The target was a JAB domain-containing protein from unclassified Candidatus Bathyarchaeota.

Target sequence: MEVLVDRGLLEEMLAFAKERHPKEAVMLLRGSVDREAITIKDYLFPPFATTNSISASYPIHMLPIDFSIVGSAHSHPSGSLEQSTQDIHNIYGRISLLMAYPYGLGDVVAYNKQAERLVIRVTG

Starting nanobody, numbered sequentially along the chain: QVQLVESGGGVVQAGGSLRLSCAASGSTSGINSMAWYRQAPGNVRRLVAAIYIRTGDTNYEDSVRGRFTISRDNAENTVSLQMNSLKPEDTAIYYCNVRLIDGDEIGGDYSWGQGTQVTVSS

A model of the two together, with the target as the first chain:
Amino acid sequence: MEVLVDRGLLEEMLAFAKERHPKEAVMLLRGSVDREAITIKDYLFPPFATTNSISASYPIHMLPIDFSIVGSAHSHPSGSLEQSTQDIHNIYGRISLLMAYPYGLGDVVAYNKQAERLVIRVTG
Amino acid sequence: QVQLVESGGGVVQAGGSLRLSCAASGSTSGINSMAWYRQAPGNVRRLVAAIYIRTGDTNYEDSVRGRFTISRDNAENTVSLQMNSLKPEDTAIYYCNVRLIDGDEIGGDYSWGQGTQVTVSS
Repeated sequence: MEVLVDRGLLEEMLAFAKERHPKEAVMLLRGSVDREAITIKDYLFPPFATTNSISASYPIHMLPIDFSIVGSAHSHPSGSLEQSTQDIHNIYGRISLLMAYPYGLGDVVAYNKQAERLVIRVTG
Repeated sequence: QVQLVESGGGVVQAGGSLRLSCAASGSTSGINSMAWYRQAPGNVRRLVAAIYIRTGDTNYEDSVRGRFTISRDNAENTVSLQMNSLKPEDTAIYYCNVRLIDGDEIGGDYSWGQGTQVTVSS
């Protein structure tokens, strides 16, 4: 299982995280899932994103409303690509994408719900 | 498959200088960036300085800007951190880090050194 993302889209997400720095950026990821890959096609901002937690910004009972959401992304101003305990407990959807300062192309990692790293394949 | 060898840590008085060095060996062809991180007691490991291999672009934590300089040897996969005007708050374990890109694959591979202690006495 790998994660597919357009280069331009990924660069846009990293630029947003860079603009938010040193504050955390939080996004929901829109896309599709097949047997071999999760494809990120777009992102959106959670409503009421006033915390570092997707669960505080996106009520759980509203999860079935948008079946195109495949996961979430957030940034680590510390530069760490490792999940925190809170990150692990707050995984929304199938994947969690971490973007770490200084937010270059190689400063991104994806995790599944089992906290296992996934390969990211950049298309375009 | 990347091995990192760090050196240069130690004890120094406030206002002094140290130079850290990190040499990367093994499967180094995909190294995209080299960086120094530090971890003070009770805190998370935080980025101090990074250098992107292809562009030479550097990034620094605000608290070290103007005092620390990251540099690399063009002929080798070695990165150095020159630390000047050291303060007691710079006391930490300093870690070397590399991040790799292999063609269109990212986020799958990075390596840490074992860390080197820097202690700045007041």

All structures and outcomes were computed rather than measured, with each substitution judged by how a predictive model rated the resulting interface.

## Candidate 1: Y52V

In CDR2 of the binder, Tyr52 lay against target Pro102 and Gly104 and hydrogen-bonded to the Gly104 backbone and to Asp107. The Y52V candidate scored far below the starting design, which remained the parent sequence. No reliable binding pose emerged, possibly because valine was too short to cover the surface occupied by the ring.

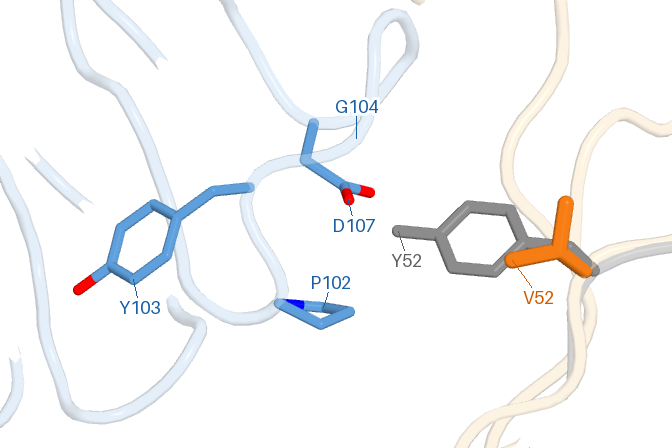
Y52V overlaid on the parent pose, with the old side chain gray, the new one orange, and target Pro102, Tyr103, Gly104 and Asp107 blue. Here and below, any dashes link polar atoms that lie close in one sampled model; the text goes by what most predictions agree on, which may be fewer bonds.

## Candidate 2: G107A

G107A added a methyl group in CDR3, where glycine had only grazed target Val108, Val109 and Arg117. It was predicted to boost binding and was carried forward. Ala107 brushed target Leu118 and Val119, while binder Ile106 shifted its packing from target Ile120 to Val108. Replacing a flexible glycine may have steadied the loop.

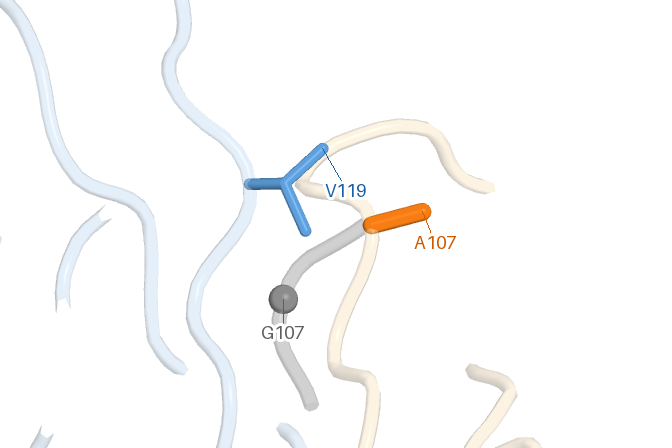
G107A beside target Val119, with the earlier binder overlaid on the new pose.

## Candidate 3: I106V

I106V shortened a CDR3 residue that nestled among target Leu105, Val108 and Val122 and formed a backbone hydrogen bond with Ile120. The candidate scored far below the parent sequence and could not be placed with confidence. Reduced hydrophobic contact may have mattered in this background, although without a dependable structure the cause remained uncertain.

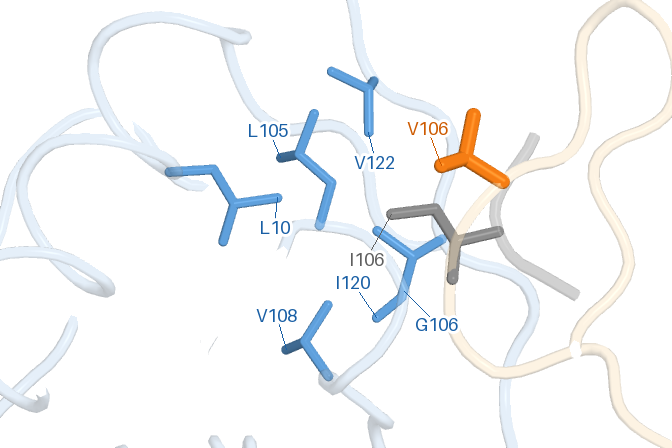
I106V among target Leu105, Val108, Ile120 and Val122.

## Candidate 4: G108K

Binder Gly108, in CDR3, hydrogen-bonded through its backbone to target Arg117. G108K was predicted to diminish binding greatly. The lysine rested on target Val119 without the Arg117 bond; binder Ile106 gained packing against target Ile120, and binder Leu47 lost contact with target Pro102. The loop may have needed a backbone geometry best supplied by glycine.

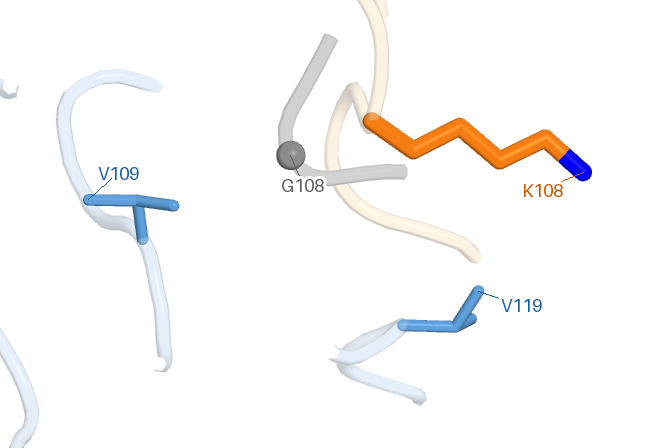
G108K with target Val109 and Val119.

## Candidate 5: A107R

A107R placed a long, positively charged side chain where alanine had lightly touched target Leu118 and Val119. This candidate scored above the parent sequence and replaced it. Arg107 packed against target Val119, and binder Glu105 gained packing against target Arg121. A larger residue may have helped align this stretch of CDR3 with the target; no salt bridge pointed to a role for its charge.

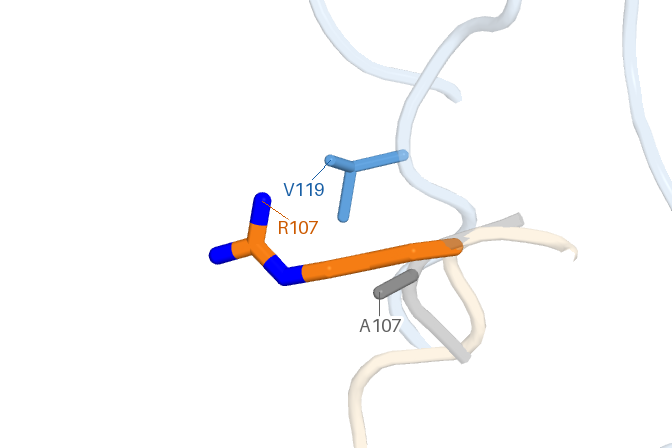
A107R next to target Val119.

## Candidate 6: T55D

T55D introduced a negative charge at a CDR2 position with no consistent target contact. Predicted binding was essentially unchanged, and the parent sequence was kept. Although binder Ile106 gained packing against target Ile120, Asp55 found no partner either, suggesting that the position lay outside the interface.

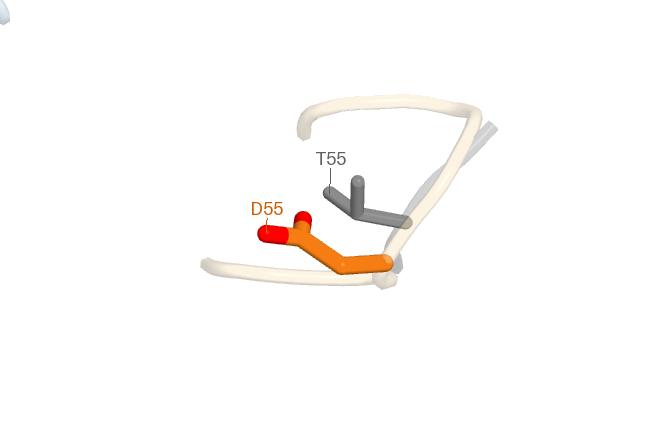
T55D, with no target residue near enough to be drawn.

## Candidate 7: I106Y

I106Y put an aromatic ring in place of the isoleucine, which then contacted target Leu105, Gly106, Val108 and Val122 and paired with the Ile120 backbone. The candidate scored far below the parent sequence. No convincing pose was obtained, plausibly because tyrosine was too bulky for this hydrophobic site.

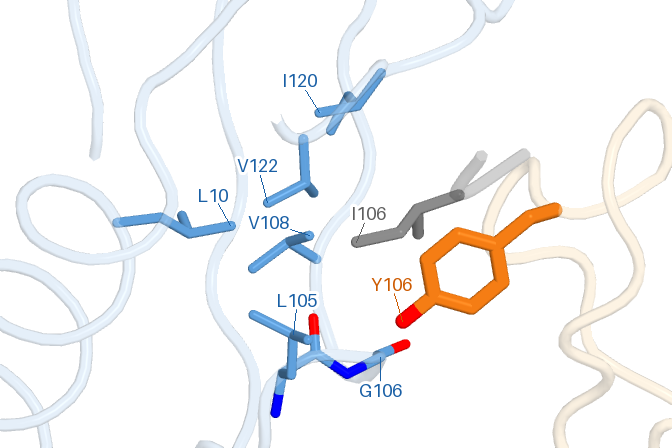
I106Y overlaid on the parent pose, among target Leu10, Leu105, Val108, Ile120 and Val122.

## Candidate 8: Y52L

Y52L exchanged the tyrosine that engaged target Pro102, Gly104 and Asp107 for a branched aliphatic residue. The substitution was predicted to diminish binding sharply. Leu52 made no stable target contact; elsewhere, binder Asn59 met target Tyr101, and binder Glu105 approached the like-charged target Glu2. As with valine, hydrophobicity alone seemed unable to replace a flat ring.

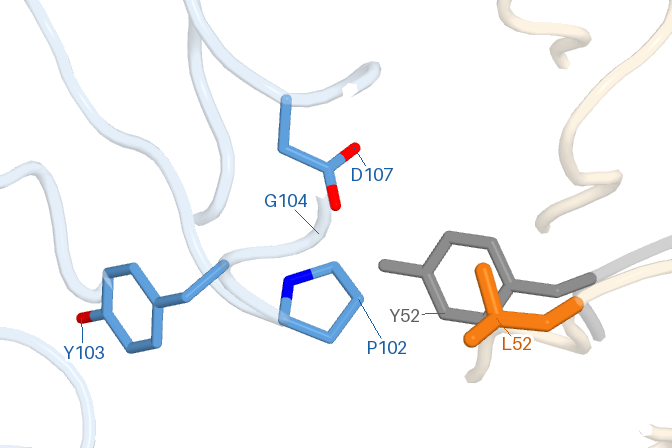
Y52L with target Pro102, Tyr103, Gly104 and Asp107.

## Candidate 9: S33T

Ser33, in CDR1, made only glancing contact with target Asp107. The S33T candidate scored far below the parent sequence. Thr33 had no persistent target contact, and binder Glu105 again came near target Glu2. These changes did not readily explain so large a loss, though a branched side chain may have crowded its neighbors.

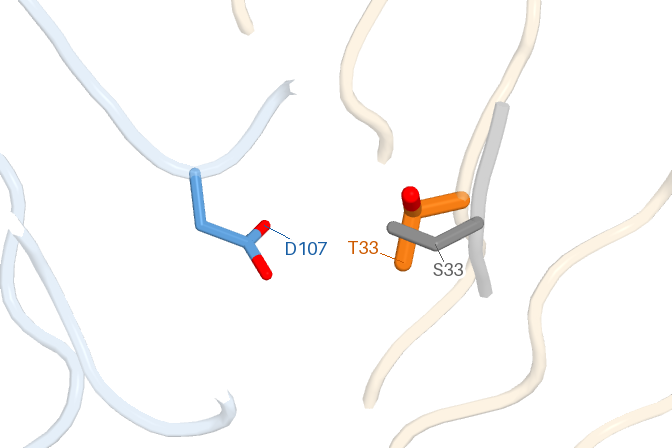
S33T near target Asp107.

## Candidate 10: E105L

E105L replaced a CDR3 glutamate that lay along target Val119 and Arg121 and formed a salt bridge with the latter. It scored about level with the parent sequence and was not adopted. Leucine preserved both packing contacts, suggesting that covering this surface mattered more than pairing the charges.

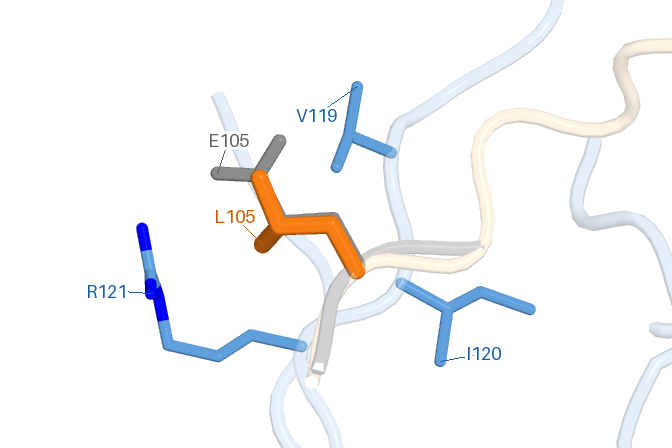
E105L alongside target Val119, Ile120 and Arg121.

## Candidate 11: S33P

S33P substituted proline for the serine at the edge of target Asp107. It was predicted to diminish binding severely, and the complex had no trustworthy pose. Proline restricts the backbone and removes its amide hydrogen. Taken with the threonine result, this suggested that the position was sensitive to local shape.

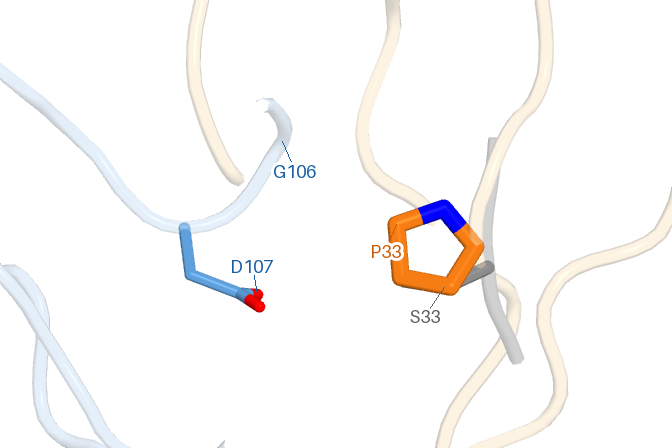
S33P near target Gly106 and Asp107.

## Candidate 12: Y110Q

Tyr110, in CDR3, leaned on target Leu81 and hydrogen-bonded to Glu82. The Y110Q candidate scored far above the parent sequence and took its place. Gln110 only skimmed those two residues, while the backbone of binder Arg107 gained a hydrogen bond to target Arg117. Removing the bulky ring may have let the loop settle more favorably, outweighing the direct contacts given up.

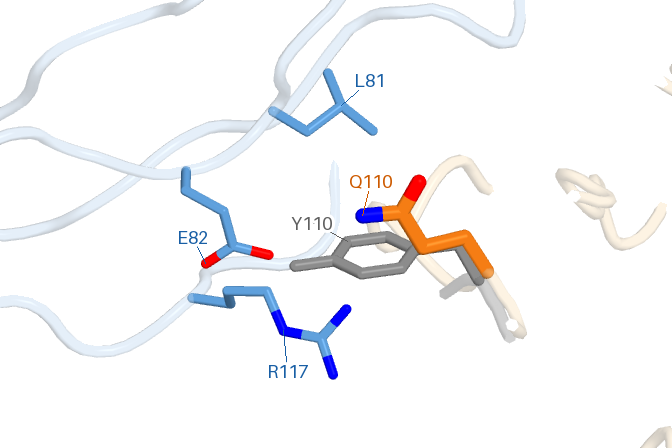
Y110Q with target Leu81, Glu82 and Arg117.

## Candidate 13: R107I

R107I replaced the arginine that rested on target Val119 and bonded through its backbone to Arg117. Predicted binding changed little, and arginine was retained. Ile107 had no lasting target contact, binder Tyr37 lost its contacts with target Gly79, and binder Glu105 stopped packing against target Arg121. New packing by binder Arg99, Asp104 and Ile106 may have compensated. Arginine's charge and direct contacts thus appeared dispensable.

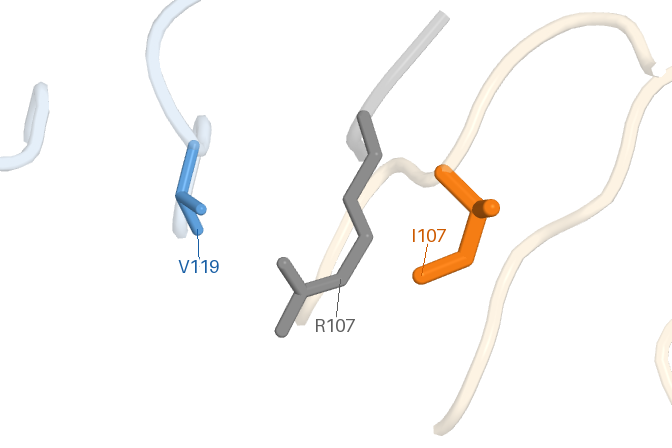
R107I beside target Val119.

## Candidate 14: I106A

I106A cut back to a methyl group the side chain lodged among target Leu105, Val108 and Val122. The candidate scored below the parent sequence. Ala106 kept the backbone bond to target Ile120 but lost the packing, and target Arg117 lost both its hydrogen bond to binder Arg107 and its salt bridge to binder Asp109. Vacating the hydrophobic site probably loosened the adjoining loop.

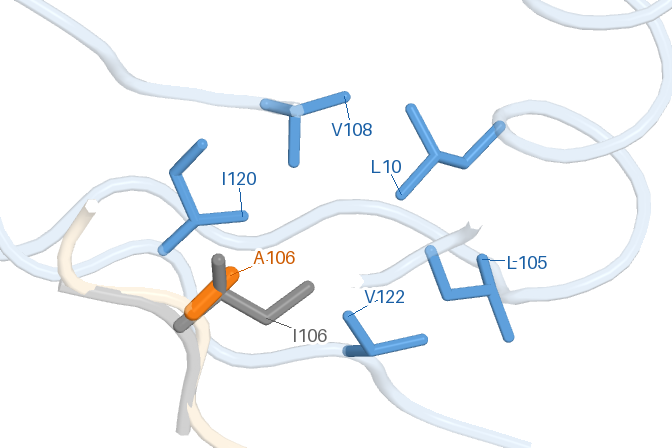
I106A among target Leu105, Val108, Ile120 and Val122.

## Candidate 15: Y52F

Y52F removed the hydroxyl that bonded to target Gly104 and Asp107, leaving the ring that covered Pro102 and Gly104. It scored on a par with the parent sequence, which was kept. Phe52 preserved the ring packing. Binder Asn59 and Arg99 gained packing, whereas binder Leu47 lost contact with target Pro102, and binder Arg107 and Asp109 lost their bonds to target Arg117. Set against valine and leucine, this implied that the ring mattered more than the hydroxyl.

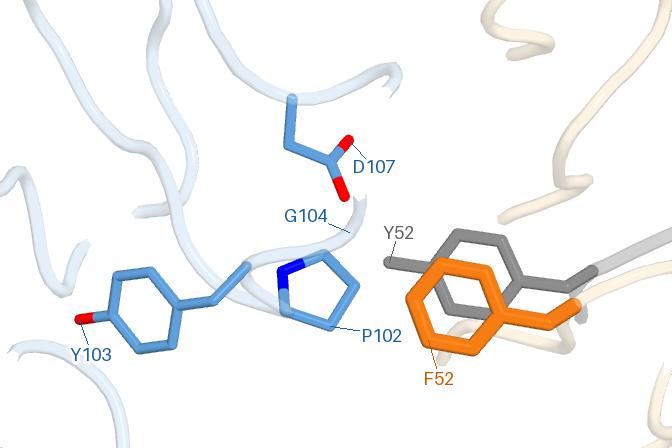
Y52F with target Pro102, Tyr103, Gly104 and Asp107.

## Candidate 16: I106V

I106V recurred in a binder now carrying Arg107 and Gln110, where Ile106 still contacted target Leu105, Val108 and Val122. This time predicted binding was about unchanged, and isoleucine stayed. Val106 retained only the packing against target Val108 and the backbone bond to Ile120. The contrast with candidate 3 suggested that the intervening substitutions had made the interface more tolerant of a slightly smaller side chain.

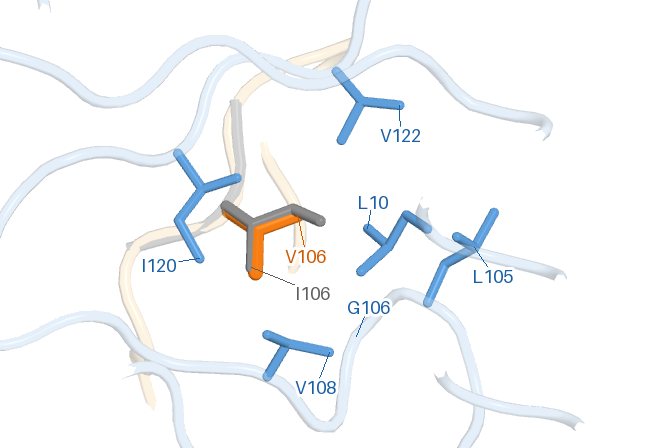
I106V with target Leu10, Leu105, Val108, Ile120 and Val122.

## The final design and the target's preferences

Candidate 12 was the best design overall and scored far above the start. It carried G107R, reached by way of alanine, and Y110Q.

Final sequence: QVQLVESGGGVVQAGGSLRLSCAASGSTSGINSMAWYRQAPGNVRRLVAAIYIRTGDTNYEDSVRGRFTISRDNAENTVSLQMNSLKPEDTAIYYCNVRLIDGDEIRGDQSWGQGTQVTVSS

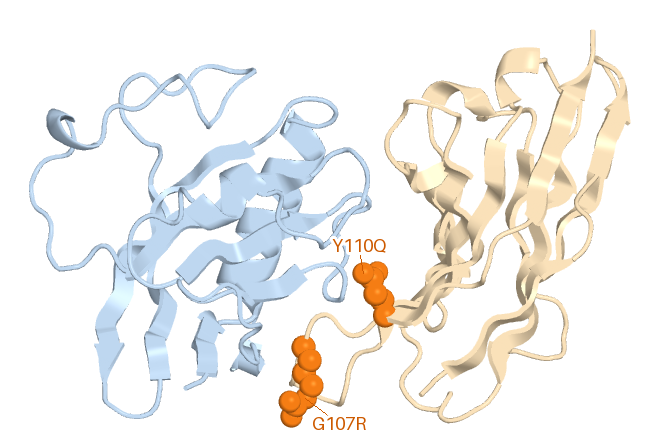
The final complex, with the target pale blue, the binder pale orange and the side chains that differ from the start as orange spheres.

The predictions favored two side-chain anchors in the binder: an aromatic ring at position 52, over target Pro102 and Gly104, and a branched aliphatic residue at 106, most dependably isoleucine, among target Leu105, Val108 and Val122. Around the latter, the CDR3 backbone hydrogen-bonded to target Arg117, Ile120 and Val122. Binder Tyr37, Arg46, Leu47, Asn59 and Tyr60 covered the target loops around Ser78 and Tyr101, while binder Arg99, Asp104 and Asp109 supplied salt bridges, although none of these was varied.

Elsewhere in the binder, the predictions favored serine at 33, glycine at 108, glutamine over tyrosine at 110, and a sizeable residue such as arginine or isoleucine at 107. Position 105 accepted glutamate or leucine, and 55 threonine or aspartate. The choices to avoid, on predicted binding, were aliphatic residues at 52, tyrosine or alanine at 106, lysine at 108, and threonine or proline at 33.